Nanobody replacements against a DUF5659 domain-containing protein

The target is a DUF5659 domain-containing protein from unclassified Candidatus Omnitrophota.

Target sequence: MNNSTYSTNDLWLSAFLKAKGLKIIRVEGNNRRAVFVFEDTSNRKELIEEFYNNGSVGVTLIKNAMADLKSAIFNME

Starting nanobody, numbered sequentially along the chain: QVQLVESGGGLVQAGGSLRLSCGASGTIFGIFIMGWYRQASGKQRELVASILDNGRTKYADSVKGRFTISRDNAKNTVYLQMNSLKPEDTAVYYCKATEWGYYGGYDYWGQGTQVTVSS

In silico complex, binder last:
Amino acid sequence: MNNSTYSTNDLWLSAFLKAKGLKIIRVEGNNRRAVFVFEDTSNRKELIEEFYNNGSVGVTLIKNAMADLKSAIFNME
Amino acid sequence: QVQLVESGGGLVQAGGSLRLSCGASGTIFGIFIMGWYRQASGKQRELVASILDNGRTKYADSVKGRFTISRDNAKNTVYLQMNSLKPEDTAVYYCKATEWGYYGGYDYWGQGTQVTVSS
């Protein structure tokens, strides 16, 4: 297996990346220290820069992404 | 930072009811998960019920059907309605709140409120 991954513990960044189409592989850790593991892409750095530079994302997309990530953390307990 | 104020504990006869409340203040990122744990004398602290900010809940098997957790997100307050109380429910009940910040979840605990169920 040769897939690169990108990991972050930032919930809002993770929701943004998920809403922008990055594929989440798994959530690691526990309910206090969850790490969101993504399949990495060539545009990941550009997406992160967009997040920190007043980026745009569909409201429903990020709302649903946030709900999914929160549920994953909650289920780890 | 986050401060938890519990109320509603006391002495009650078996079969009775109590309602616990816990308010959270001082949050920066919003309270993610709220819940109730209990610790009987000489035992480990155990989860009773927890609730996510979207309303999803979890319950310990020993309290399912008897206890109901709810929350008011606008007040950052969690409630535990305890019905059909049994002597084995006697414990100190602790409120827990989890705030999700930049580096993961931060857990805050209340000081606890005693619930005593007499037979």

All structures and outcomes here are computed predictions, untested by experiment.

1. Problem: How does the starting nanobody, the first parent, respond to I28S+G101E? Solution: Predicted affinity decreases. Neither Ile28 in the binder's CDR1 nor Gly101 in its CDR3 touches the target steadily, so contacts do not explain the loss. The new design cannot be placed reliably on the target, and the parent stays.

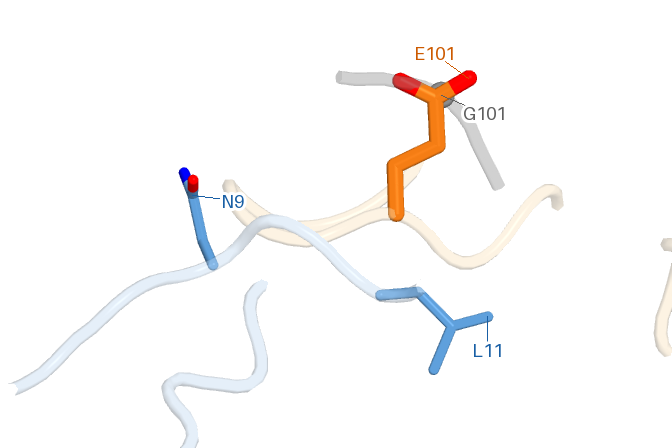
G101E on the parent's pose near target Asn9 and Leu11, with the old side chain gray, the new one orange and target residues blue. Dashes in these pictures mark polar contacts in a single prediction; the text counts only contacts that most of the models share.

2. Problem: What does D53T+Y102D do? Solution: It gives a predicted loss and is dropped. Binder Asp53 in CDR2 forms a salt bridge with target Lys70, which neutral threonine cannot make. Binder Tyr102 grazes target Asp10, which might repel an aspartate. Either could matter, but the new pose is uncertain.

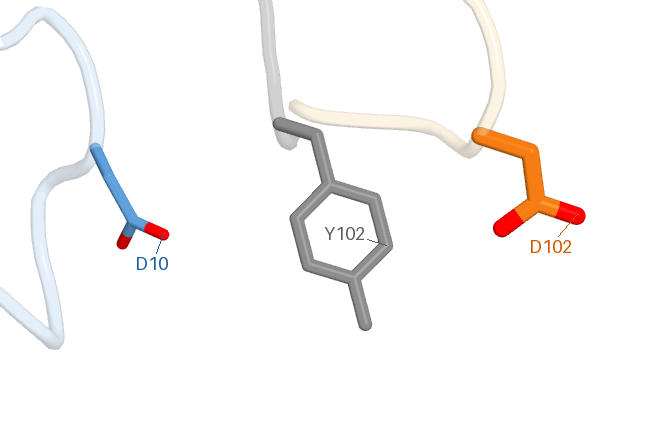
Y102D on the parent's pose, beside target Asp10.

3. Problem: How does F32I+T98L+Y102R compare with the parent? Solution: It is predicted to bind worse, so the parent stays. Binder Phe32 rests against target Lys70 and Ile73, while in CDR3 Thr98 has no steady partner and Tyr102 only brushes target Asp10. With no dependable structure for the new complex, the loss cannot be traced to any one replacement.

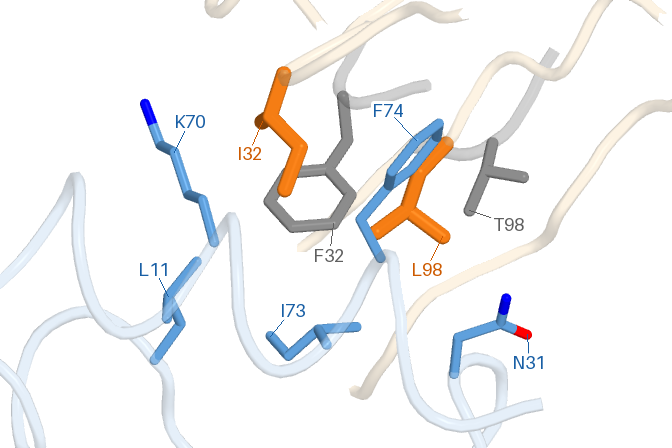
F32I+T98L with target Leu11, Asn31, Lys70, Ile73 and Phe74.

4. Problem: What follows from S50H+G105L? Solution: The pair is predicted to be harmful and is set aside. Binder Ser50 lightly touches target Phe74 and Glu77, and binder Gly105 hydrogen-bonds to target Arg32, backbone to backbone. Larger side chains may crowd these sites or distort the loop, though no reliable pose emerges to show it.

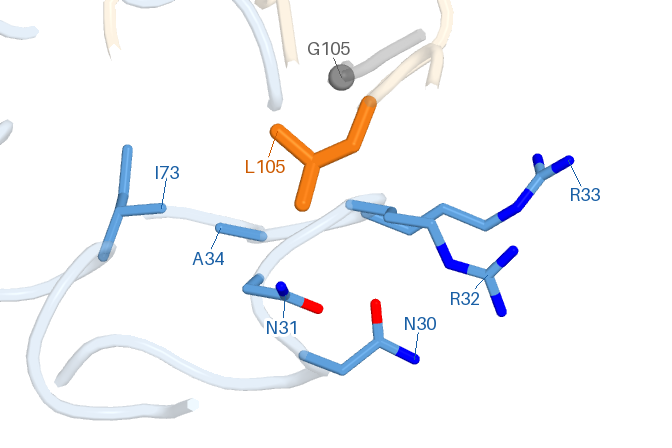
G105L on the parent's pose, with target Asn30 through Ala34 and Ile73.

5. Problem: What is the effect of F32E+G104L+D107N? Solution: Predicted affinity decreases, and the parent is kept. The pose is unresolved, but asparagine cannot keep the salt bridge from binder Asp107 to target Arg32, and glutamate plausibly suits target Ile73 less well than binder Phe32 does. Binder Gly104 has only marginal contact with target Asn9 and Arg32.

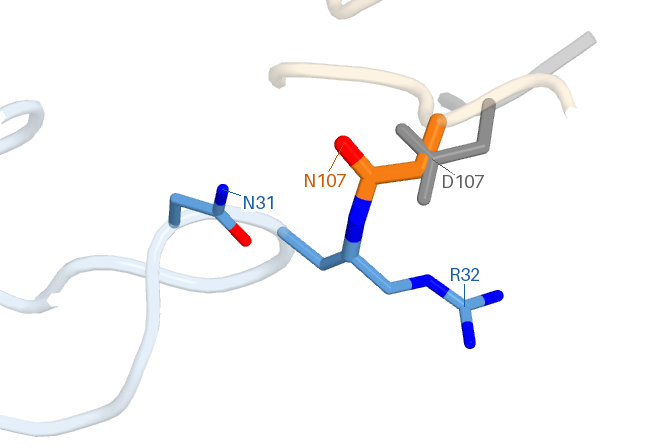
D107N beside target Asn31 and Arg32.

6. Problem: How does the CDR2 pair S50W+L52M fare? Solution: It is predicted to bind worse and is dropped. Binder Leu52 lies against target Lys70 and Phe74, with binder Ser50 at the fringe of the same ring. Tryptophan may be too bulky there, but the new binding mode is uncertain and methionine's share is unknown.

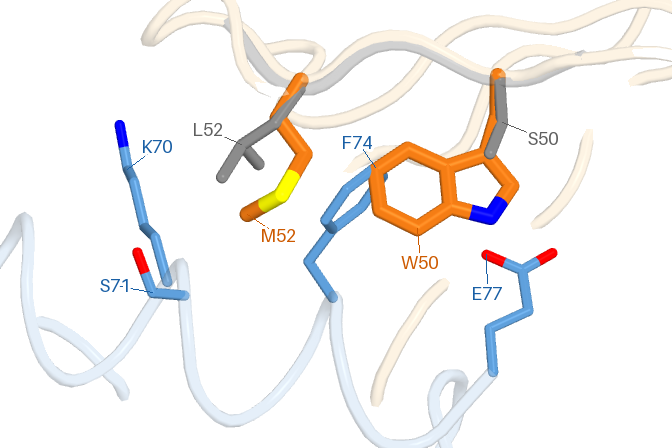
S50W+L52M on the parent's pose, with target Lys70, Ser71, Phe74 and Glu77.

7. Problem: What happens with I33F+L52V+Y102M? Solution: The result is a predicted loss, leaving the parent in place. Binder Ile33 and Leu52 both meet target Phe74, so enlarging one and shortening the other may spoil the fit around its ring. No trustworthy pose shows this, or what binder Met102 does near target Asp10.

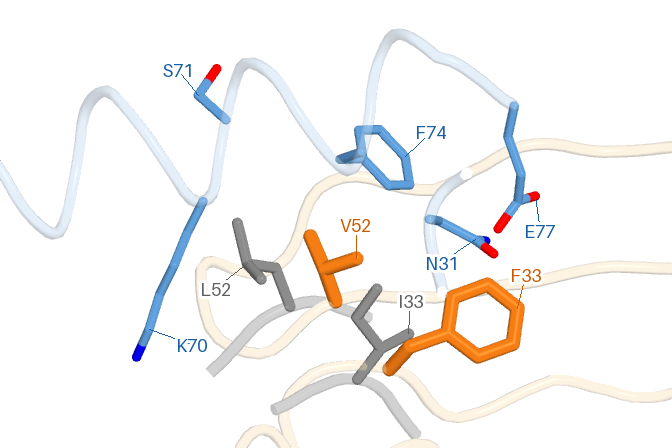
I33F+L52V with target Asn31, Lys70, Ser71, Phe74 and Glu77.

8. Problem: Where does S50I+L52I stand against the parent? Solution: Predicted affinity decreases, and neither replacement is kept. Both put a side chain that branches close to the binder's backbone near target Phe74. The design has no reliable pose, but the result suggests that hydrophobicity alone is not enough at this patch.

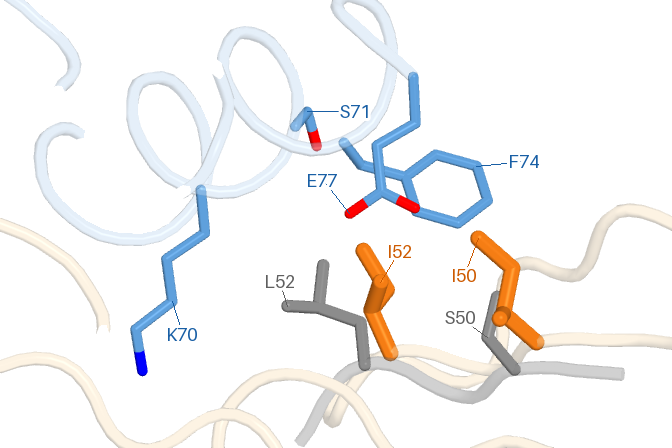
S50I+L52I with target Lys70, Ser71, Phe74 and Glu77.

9. Problem: What comes of F32D+R56V+W100Y? Solution: The set is predicted to be harmful and is discarded. Binder Trp100 nestles among target Leu11, Asn31 through Ala34, and Ile73, a site that tyrosine may fill less fully. Valine cannot reproduce binder Arg56's hydrogen bonds to target Ser71 and Asn75, and binder Asp32 would bring charge near target Ile73. Without a settled pose, each remains a possible cause.

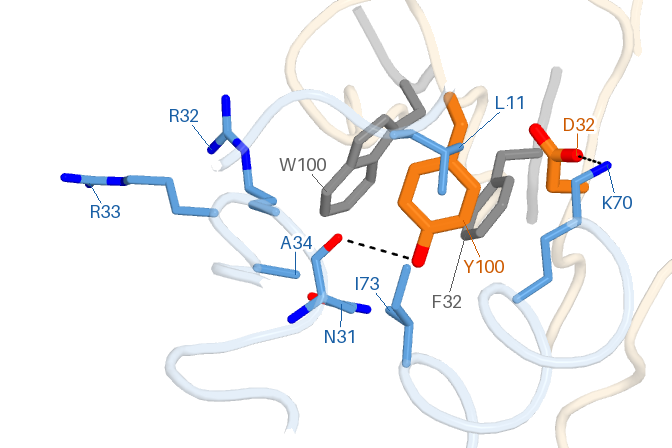
F32D+W100Y with target Leu11, Asn31 through Ala34, Lys70 and Ile73.

10. Problem: What does R56E+Y102R do? Solution: Predicted affinity increases, and this design becomes the parent. Where tyrosine only grazed target Asp10, binder Arg102 forms a salt bridge with it, lies against target Trp12, and hydrogen-bonds to target Tyr52 and, backbone to backbone, Leu11. Binder Glu56 keeps the old contacts with target Ser71, Phe74 and Asn75 despite its reversed charge. Elsewhere, the binder gains packing on target Ser71 and Asn9 and loses its hydrogen bonds to Glu77. Arginine seems well suited to an acid flanked by aromatics, but Y102R also appears in design 3, so the credit stays with the pair.

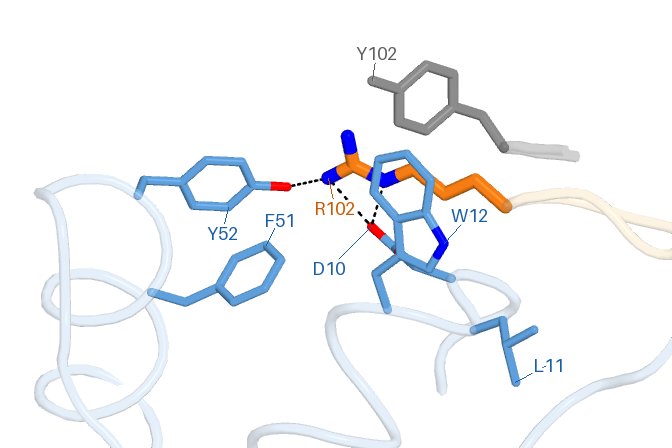
Y102R with target Asp10, Leu11, Trp12, Phe51 and Tyr52.

11. Problem: How does the new parent respond to I51L+G104D? Solution: There is a predicted loss, so the pair is dropped. Binder position 51 only skims target Phe74 with either side chain. Binder Asp104 brushes target Arg32, as glycine did, and also Arg33, without forming a salt bridge. These contacts do not explain the loss.

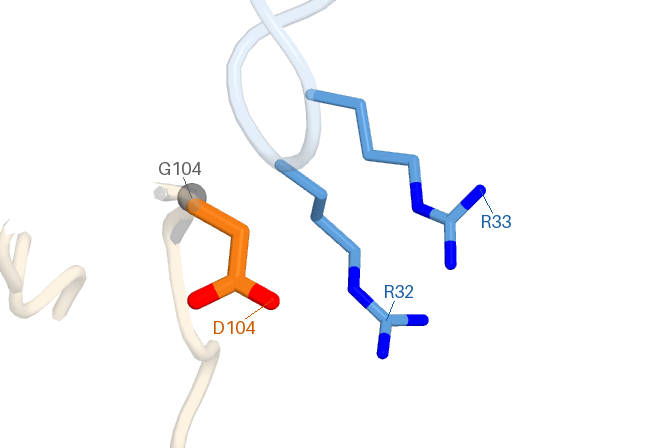
G104D near target Arg32 and Arg33.

12. Problem: What is the effect of F32I+K58I+G101N? Solution: Predicted affinity decreases sharply, and the parent stays. Binder Lys58 lies along target Phe74 and hydrogen-bonds to its backbone, a bond that isoleucine's side chain cannot make. Binder Gly101, just touching target Leu11, may allow a turn in CDR3. The pose is unresolved, so these possibilities cannot be separated from altered packing on target Lys70 and Ile73.

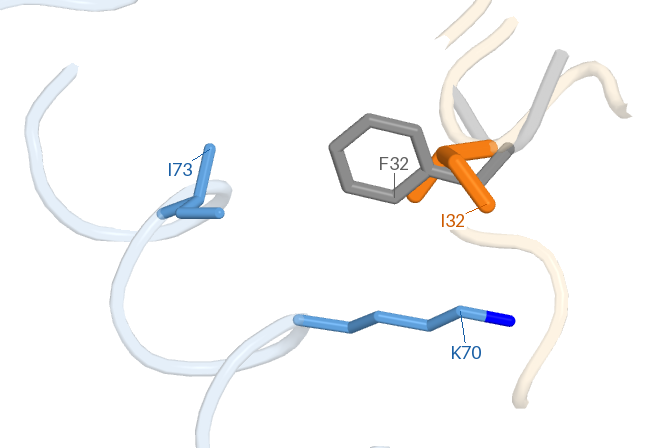
F32I on the parent's pose, with target Lys70 and Ile73.

13. Problem: How does F32H+L52Y fare? Solution: It is predicted to bind far worse and is discarded. Binder Phe32 and Leu52 together cover target Lys70, Ser71, Ile73 and Phe74. A more polar ring at 32 and a bulkier residue at 52 may fit this helix poorly, although the new complex cannot be modelled with confidence.

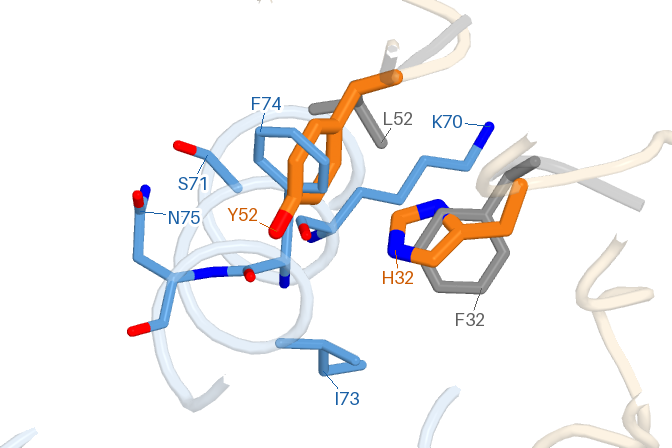
F32H+L52Y on the parent's pose, with target Lys70, Ser71, Ile73, Phe74 and Asn75.

14. Problem: What follows from F32L+L52I+R102W? Solution: The set is predicted to be harmful and is not kept. Binder Trp102 retains the contact with target Trp12 and the backbone bond to Leu11, but gives up target Asp10 and Tyr52. Changes at the target helix are milder: binder Leu32 keeps its partners, binder Ile52 loses target Ser71, and binder Ser50 gains target Phe74. The missing polar bonds of arginine are the likeliest cause.

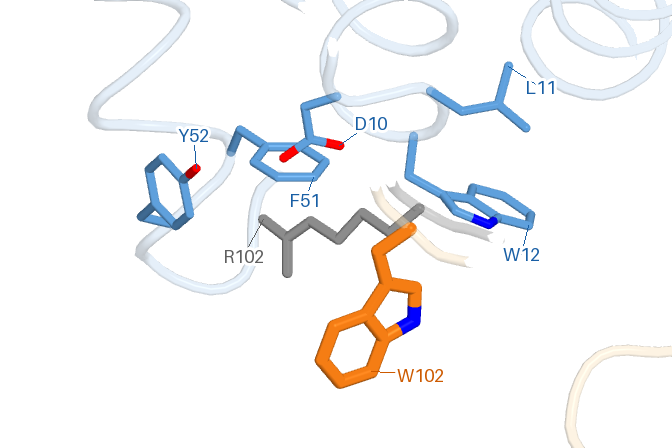
R102W with target Asp10, Leu11, Trp12, Phe51 and Tyr52.

15. Problem: What happens with F32Y+R102D? Solution: Predicted affinity decreases, leaving the parent unchanged. Of arginine's network, binder Asp102 keeps only a faint touch on target Asp10, as might be expected of like charges. Binder Tyr32 holds target Lys70 but loses Ile73, and binder Trp100 loses target Asn31 and Arg33. Both replacements may contribute.

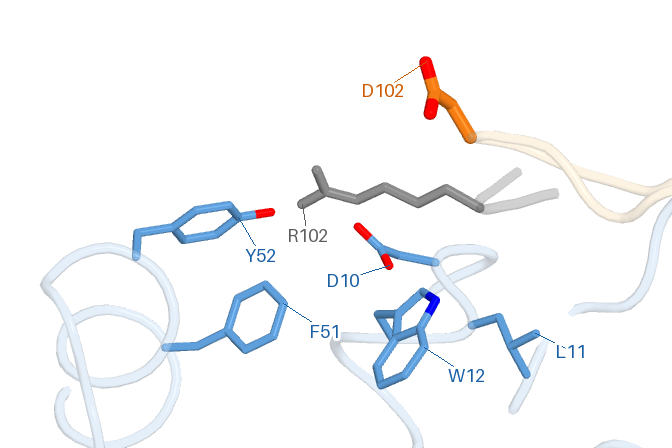
R102D with target Asp10, Leu11, Trp12, Phe51 and Tyr52.

16. Problem: How does T98L+Y103F compare with the parent? Solution: It is predicted to bind better and becomes the parent. Binder Thr98 hardly reached target Asn31, whereas Leu98 packs against target Asn31, Ile73 and Phe74. Binder Phe103 rests on target Asn9 and Asp10 just as tyrosine did. Target Phe74 gains contact with the binder's framework Tyr37 and Leu47 while losing Leu52. Binder Phe32 also leaves target Ile73, and binder Glu56 loses its bond to target Ser71. Leucine's longer nonpolar reach may explain the gain, though neither replacement is tested alone.

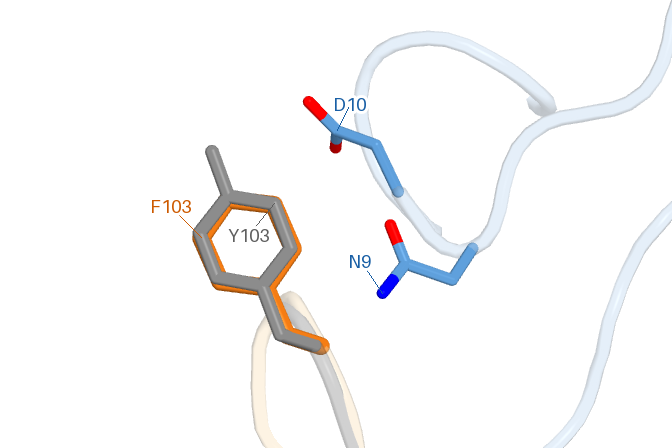
Y103F beside target Asn9 and Asp10.

17. Problem: What comes of F32I+L52N+Y106E? Solution: It brings a predicted gain and is carried forward. The pose shifts, and binder Ile32 meets target Lys70 and Ile73, where the parent's Phe32 no longer has steady contact. Binder Asn52 lies against target Phe74, whereas Leu52 had moved to target Ala67. Binder Glu106 merely grazes target Arg33, as tyrosine did Arg32, though its charge may suit these arginines. Binder Glu56 regains target Ser71 and Phe74, and binder Lys58 bonds to that phenylalanine's backbone as the framework contacts fall away. Since F32I also occurs in designs 3 and 12, the gain probably depends on the combination.

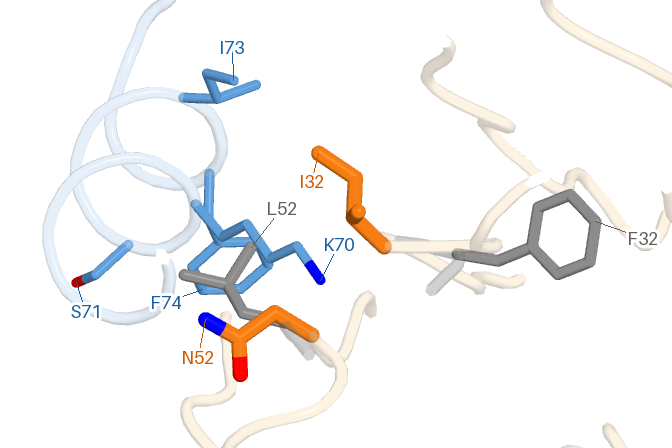
F32I+L52N, with the old binder laid onto the new pose, near target Lys70, Ser71, Ile73 and Phe74.

The best design overall is design 17, which carries F32I+L52N+R56E+T98L+Y102R+Y103F+Y106E. It is predicted to bind far better than the starting nanobody, with a confidently modelled interface.

Final sequence: QVQLVESGGGLVQAGGSLRLSCGASGTIFGIIIMGWYRQASGKQRELVASINDNGETKYADSVKGRFTISRDNAKNTVYLQMNSLKPEDTAVYYCKALEWGRFGGEDYWGQGTQVTVSS

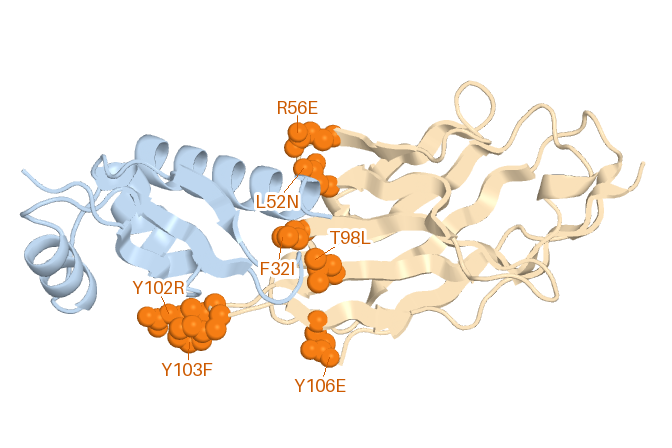
The whole final complex, with the target pale blue, the binder pale orange and side chains that differ from the start as orange spheres.

In the binder's CDR3, the predictions favor arginine at 102, whose charge and length suit target Asp10, Trp12 and Tyr52, and a retained tryptophan at 100 among target Leu11, Ala34, Phe36 and Ile73. Around these, binder Leu98 meets target Asn31, binder Phe103 covers target Asn9 and Asp10, and binder Gly105 and Asp107 hold target Arg32.

Along the target helix bearing Lys70, Ile73 and Phe74, they favor medium-sized hydrophobic side chains at binder positions 32 and 33, together with a polar CDR2. There, binder Asp53 pairs with target Lys70, binder Glu56 bonds to target Ser71, and binder Asn52 and Lys58 lie against target Phe74.

The predictions disfavor designs with aspartate or tryptophan at binder position 102, an acid or polar ring at 32, added bulk at 50 or 52, or replacements of Asp53, Lys58 or the CDR3 glycines. All of these preferences come from combined replacements, and a replacement found in a predicted loss can still belong to a predicted gain in another setting.